The target is an SH3 domain-containing protein from Streptomyces.

Target sequence: MTKRSRPAAAAGLALGAALSLLGTAGTAEAAPAGTNGHATTVQAHSNLRDAPRTNSRIWGTTTKVTEAGVECYTRGQRVTAGGYTTDVWYLGTVIDYDIGHIYNNVWMWGGNVNVGADPAPGIPAC

Starting binder sequence: QYEKQIKEAIKKLKDPEIREKFIEKIKKNKVDDKSPPPRLDFELAKILKELGIIADVEVLKEIKKQFGL

Every structure and every change in binding described here is a computed prediction, not a measurement.

Is binding better after the swaps Y2N, E43D and E50D? The binder's Y2 hydrogen-bonds to the backbone of target I99, while E43 grazes target T35 and N36, and E50 grazes target G34. No, it is predicted to be far worse, and the variant has no reliable placement. The shorter N2 may fail to reach I99, but any of the swaps could be responsible. The starting design remains the incumbent, the best so far and the basis for the next trial.

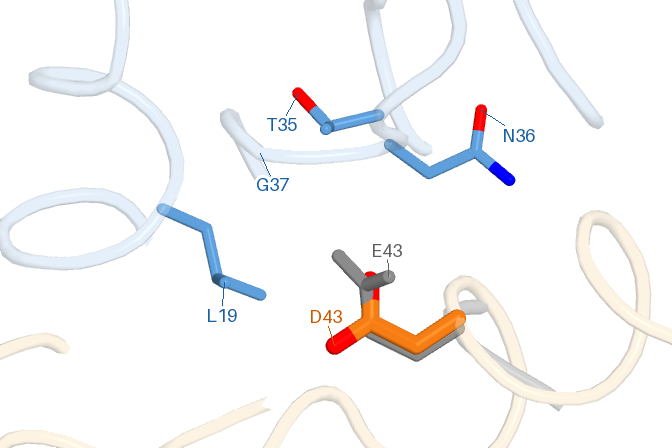
E43D near target T35, N36 and G37, overlaid on the earlier pose, with the old side chain gray, the new one orange and target residues blue. Only one of the repeated predictions is pictured each time, with dashes for its possible hydrogen bonds; a bond that most other predictions lack is treated as absent in the text.

Is a variant with D41F, A45N and K49A an improvement or a regression? All three sit in the binder's third helix, where D41 hydrogen-bonds to target Y97, A45 rests against target I102 and K49 against target N104. A large predicted regression, with no dependable pose. Phenylalanine cannot supply aspartate's hydrogen bond, and asparagine puts a polar group beside a hydrophobic one, so there are several plausible causes.

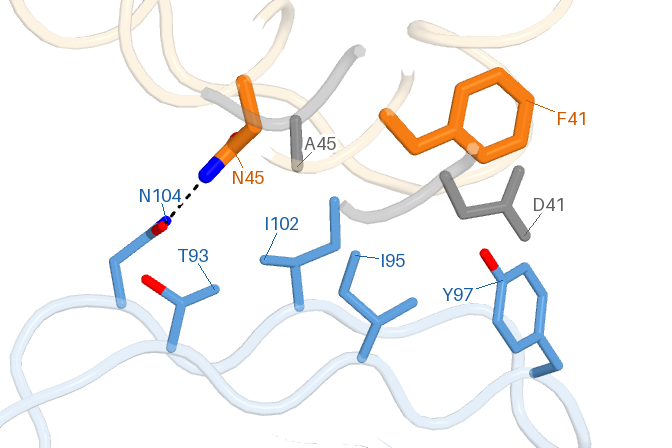
A45N and D41F with target I95, Y97, I102 and N104.

How would Y2E, R39E and D41L change the interaction? The binder's Y2 and D41 bond to target I99 and Y97, while R39 has no lasting contact. They would weaken it greatly, the prediction says, leaving no settled pose. Changing both hydrogen-bonding residues may be too much, though the added negative charge could also matter.

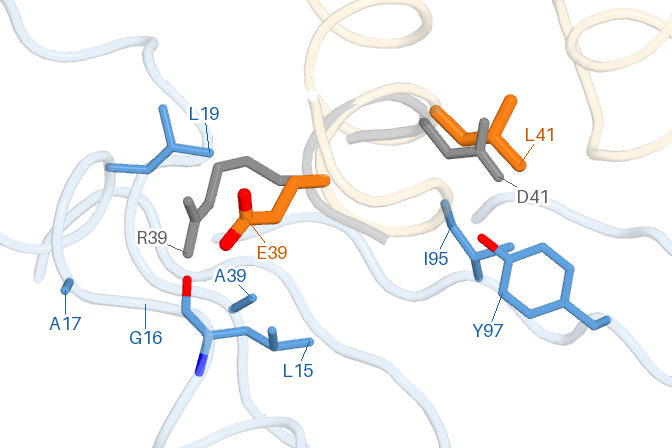
R39E and D41L near target L19, A39, I95 and Y97, overlaid on the earlier pose.

Does F42W alone make binding better? F42, in the binder's third helix, lies against target A39, E67, A68, G69, T93 and I95, and its backbone bonds to target N36. It does not: predicted binding is far worse, and the pose is uncertain. This patch of strands probably lacks room for tryptophan's double ring.

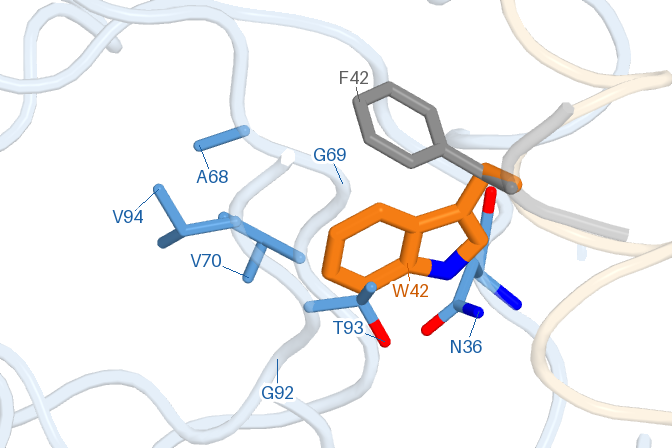
F42W near target N36, A68, G69 and T93, overlaid on the earlier pose.

Is D56I a step forward or back? D56, in the loop before the binder's fourth helix, touches target H101 and hydrogen-bonds both to it and to the backbone of target I102. A long step back in predicted binding, with no convincing pose. Isoleucine's side chain cannot form hydrogen bonds, which suggests that this site needs polar contacts as well as packing.

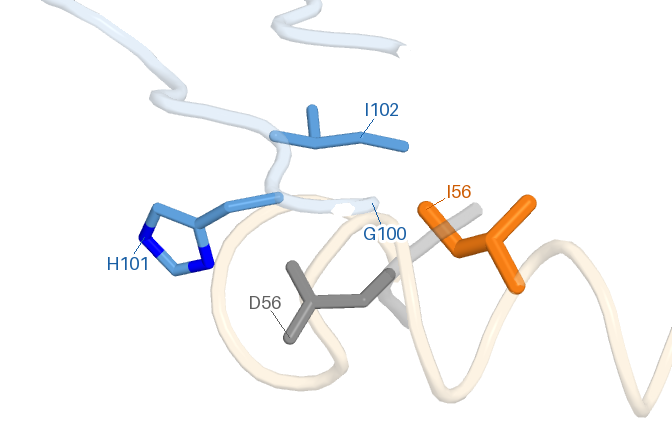
D56I near target G100, H101 and I102, overlaid on the earlier pose.

What would F42W do together with E50M? The binder's F42 covers the patch around target G69, and E50 only brushes target G34. The pair is expected to weaken binding sharply, and no clear pose emerges. Tryptophan was similarly damaging alone, so all we learn about methionine is that it offers no rescue.

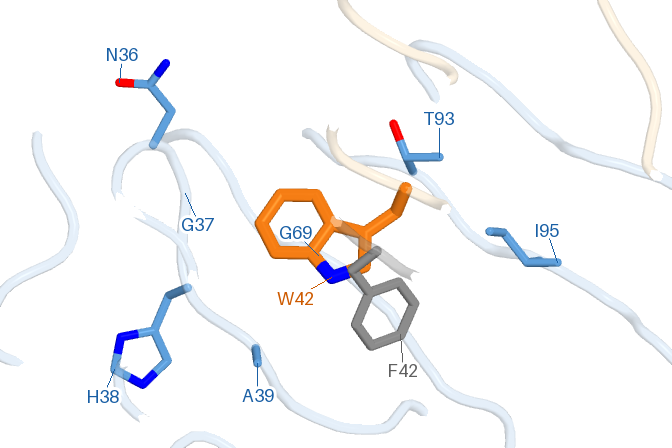
F42W with target N36, A39, G69, T93 and I95.

Is binding better after P36R, A55P and D56T? These are binder loop positions: P36 has no regular partner, A55 skims target I102, and D56 bonds to target H101 and I102. No, the prediction is much worse and the placement unreliable. Threonine is polar but may not reproduce aspartate's bonds, and moving prolines in or out can reshape loops.

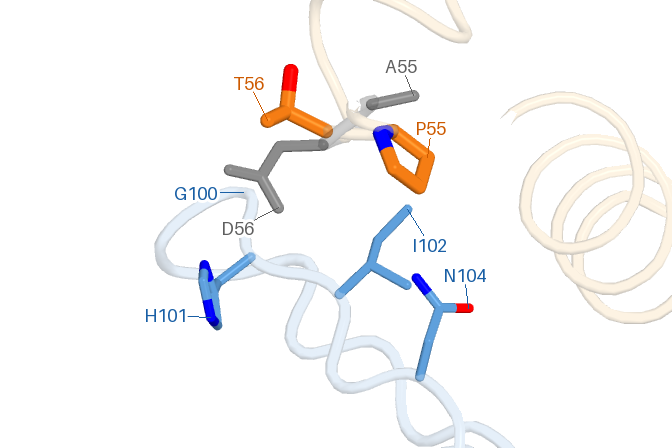
D56T and A55P with target G100, H101, I102 and N104.

Is F42L an improvement or a regression? The ring it replaces spans target A39, E67, A68, G69, T93 and I95. A predicted improvement, and it becomes the incumbent. Leucine keeps that packing except at E67, which binder P38 now touches, and loses the backbone bond to target N36. Binder K49 gains a hydrogen bond to target N105, while binder V57 leaves target I102. A smaller hydrophobic side chain probably lets the helix settle more comfortably, consistent with tryptophan's poor showing.

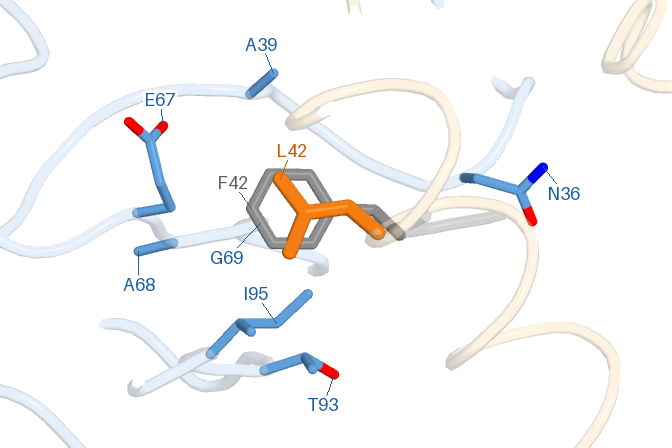
F42L with target N36, A39, E67, A68, G69, T93 and I95.

How would N29S, K49M and A55K affect the interaction? In this incumbent, N29 of the second helix bonds to target N36. Binder K49 forms a salt bridge with target E71, touches N104 and bonds to N105, and binder A55 skims target I102. They would weaken predicted binding severely, with no trustworthy pose. Methionine cannot replace lysine's polar contacts, though the other swaps may contribute.

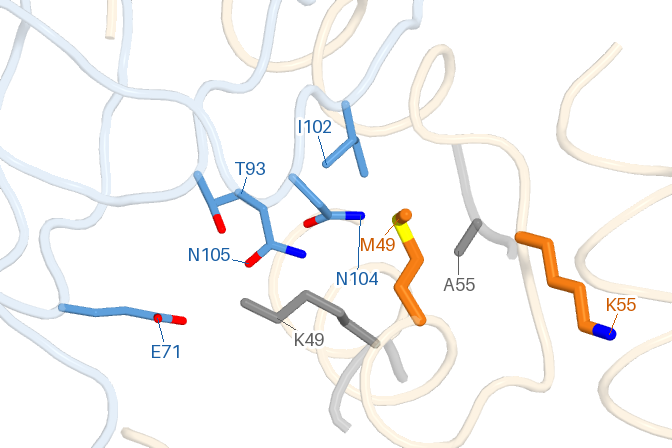
K49M and A55K near target E71, I102, N104 and N105, overlaid on the earlier pose.

Is binding better after R39F? R39, in the binder's third helix, makes only glancing contact with target P32, T35 and A39. Not better; it is predicted to be about the same. The new ring packs against target P32 and A39, and binder V57 regains target I102. Extra contact at this apparently peripheral spot seems to add little, and the incumbent keeps R39.

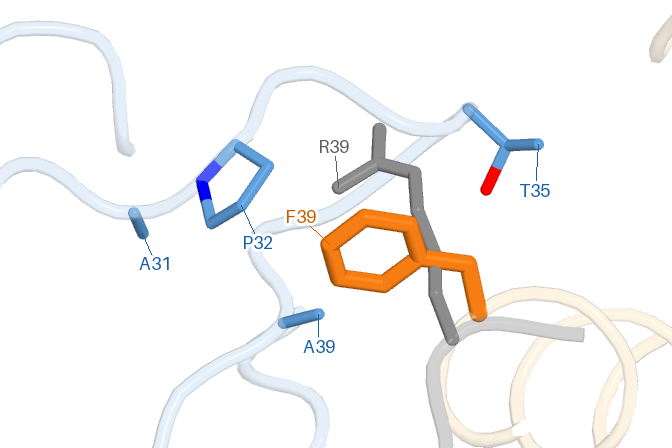
R39F with target A31, P32, T35 and A39.

Do Y2L, D41T and E43A amount to progress or a setback? The binder's Y2 bonds to the backbone of target I99, while D41 and E43 touch and bond to target Y97 and N36, respectively. A major predicted setback, without a credible pose. Three hydrogen bonds are at risk together, so we cannot tell which matters.

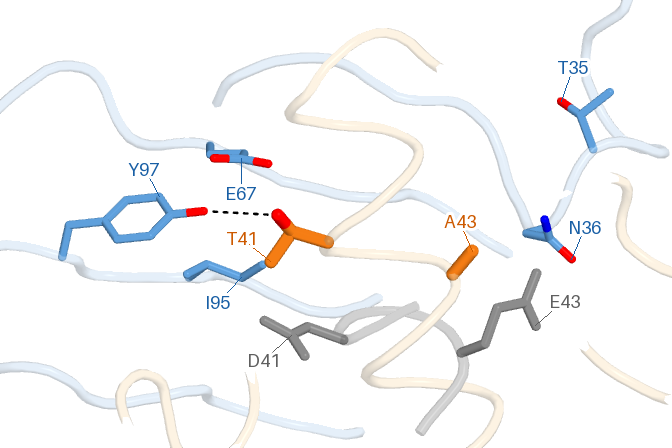
D41T and E43A with target T35, N36, I95 and Y97.

How would D41T and E43P change things, with binder Y2 left alone? D41 and E43 are the binder's links to target Y97 and N36. They would greatly weaken the modelled interaction, leaving its geometry in doubt. Threonine may be a poor partner for Y97, and proline, lacking a backbone amide hydrogen, may distort the helix.

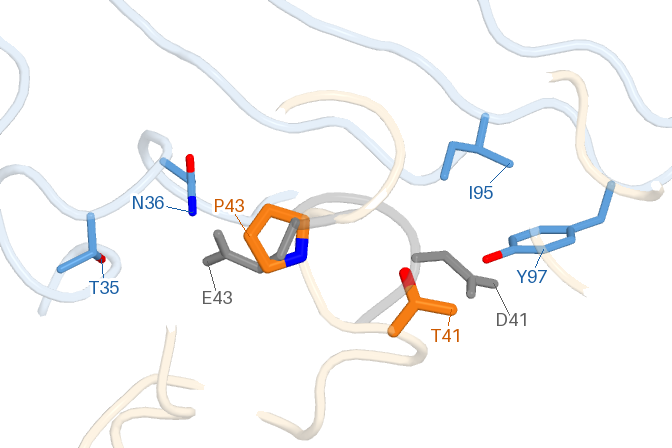
D41T and E43P near target T35, N36, I95 and Y97, overlaid on the earlier pose.

Is binding better after K46R and K49N? Both lysines, in the binder's third helix, form salt bridges with target E71. K46 also touches target N36, while K49 touches target N104 and bonds to N105. Better, yes, by prediction, and both swaps enter the incumbent. R46 packs against N36 and E71, N49 keeps the N104 and N105 contacts, and binder V57 returns to target I102. Neither salt bridge survives, so fit may matter more here than charge pairing. Neither swap can be credited separately.

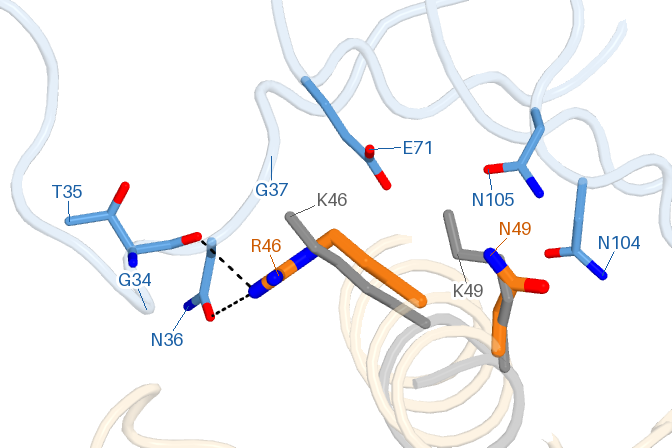
K46R and K49N with target N36, E71, N104 and N105.

Is A55S an improvement or a regression? This binder loop alanine makes only faint contact with target I102. A steep predicted regression, with no firm pose. The contacts do not explain so large an effect from one added hydroxyl.

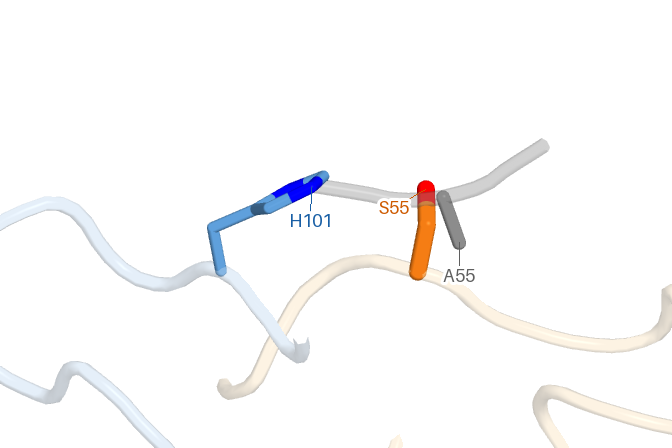
A55S beside target H101.

How would A55S act alongside P38V and E43A? In the binder, P38 starts the third helix against target E67, E43 bonds to target N36, and A55 skims target I102. Together they would weaken binding, the model suggests, and the pose shifts. V38 still touches E67, A43 has no lasting contact, and the backbone of S55 bonds to target H101 and I102.

Elsewhere, binder A45 gains target I95, R46 moves from target N36 to T93, L42 loses T93, and N49 switches its bond from target N105 to N104. The new bonds may not make up for this rearrangement, and the incumbent stands.

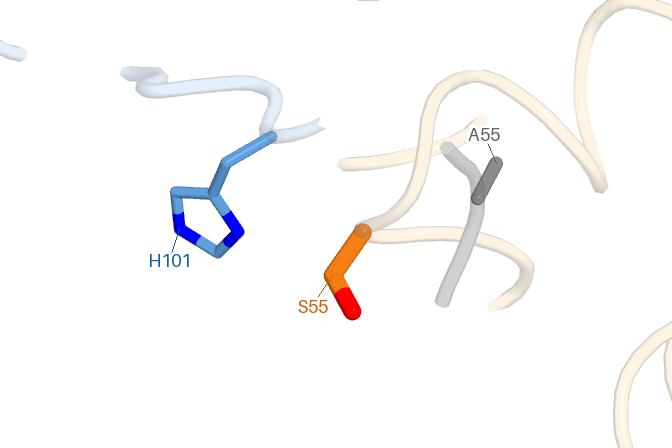
A55S beside target H101, with the old binder overlaid on the new pose.

Is binding better after D41M alone? The binder's D41 both touches and hydrogen-bonds to target Y97. No, it is predicted to be worse. Methionine keeps the packing but loses the bond, which suggests that the bond itself is valuable. That also fits the earlier losses with phenylalanine, leucine and threonine here, although those came with other swaps.

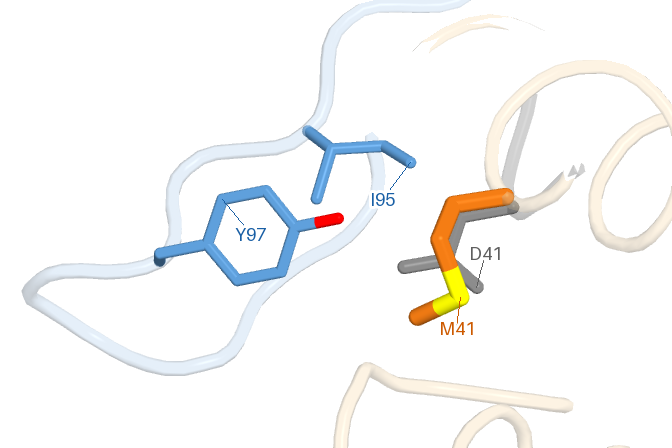
D41M with target I95 and Y97.

Are Y2F, K28N and A45G a gain or a loss? In this incumbent Y2 only grazes target I99 and G100, K28 in the second helix has no regular partner, and A45 rests on target I102. A heavy predicted loss, with the placement unresolved. Glycine removes the methyl group facing I102 and tends to loosen helices, a plausible cause that this trial cannot isolate.

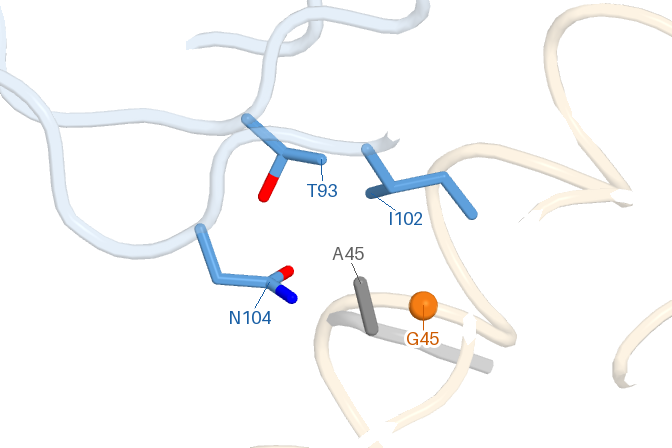
A45G with target T93, I102 and N104.

What would L42E and D56L do to the interaction? The binder's L42 covers target A39, A68, G69, T93 and I95, and D56 bonds to target H101 and I102. They are predicted to weaken it drastically, and no stable placement is found. A charge lands on a largely nonpolar patch while a hydrogen-bonding site receives a hydrocarbon, and either mismatch might suffice.

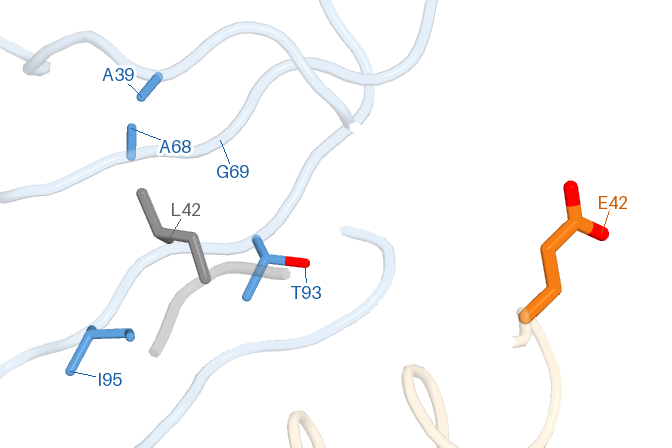
L42E near target A39, A68, G69, T93 and I95, overlaid on the earlier pose.

Is binding better after P38V, E43A and L60I? The binder's P38 touches target E67, E43 bonds to target N36, and L60 in the fourth helix packs against target I102. Yes, predicted binding is better, and this becomes the incumbent. V38 and I60 keep their partners, while A43 gives up the N36 bond, which is evidently dispensable here. P38V and E43A fared worse with A55S, suggesting that serine was a liability, that isoleucine helps, or both. The contacts alone do not explain the gain.

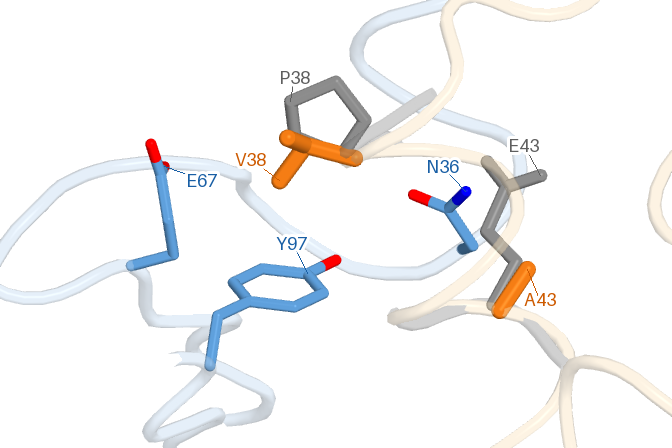
P38V and E43A near target N36, E67 and Y97, with the old binder overlaid on the new pose.

That design is the best overall, carrying P38V, F42L, E43A, K46R, K49N and L60I. Its modelled interface is confident, and it is predicted to bind far better than the starting design.

Final binder sequence: QYEKQIKEAIKKLKDPEIREKFIEKIKKNKVDDKSPPVRLDLALARILNELGIIADVEVIKEIKKQFGL

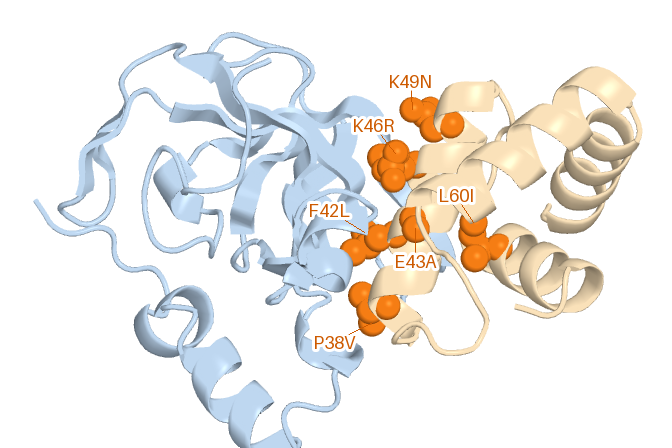
The final complex, with the target pale blue, the binder pale orange and side chains that differ from the start as orange spheres.

What, then, does this target want? The predictions favor a medium-sized hydrophobic residue at binder position 42, with leucine covering target A39, A68, G69 and I95. They favor aspartate at binder position 41 for target Y97, and at 56 for target H101 and the I102 backbone. In the best model, binder A45, V57 and I60 surround target I102 with aliphatic groups, and V57 also meets target Y97 and G100.

On the polar side, the predictions favor R46 and N49 as a pair, with arginine touching target N36 and E71 and bonding to the T35 backbone, and asparagine meeting target N104 and N105. Binder V38 against target E67, and A43, are supported only in combination with I60. Binder Y2, bonded to the backbone of target I99, seems worth keeping, though it was never changed alone.

The predictions argue against tryptophan at binder position 42, nonpolar replacements at 41 or 56, and serine at 55. Burying a charge at 42 or disturbing A45 also looks risky, although those swaps were tried only alongside others.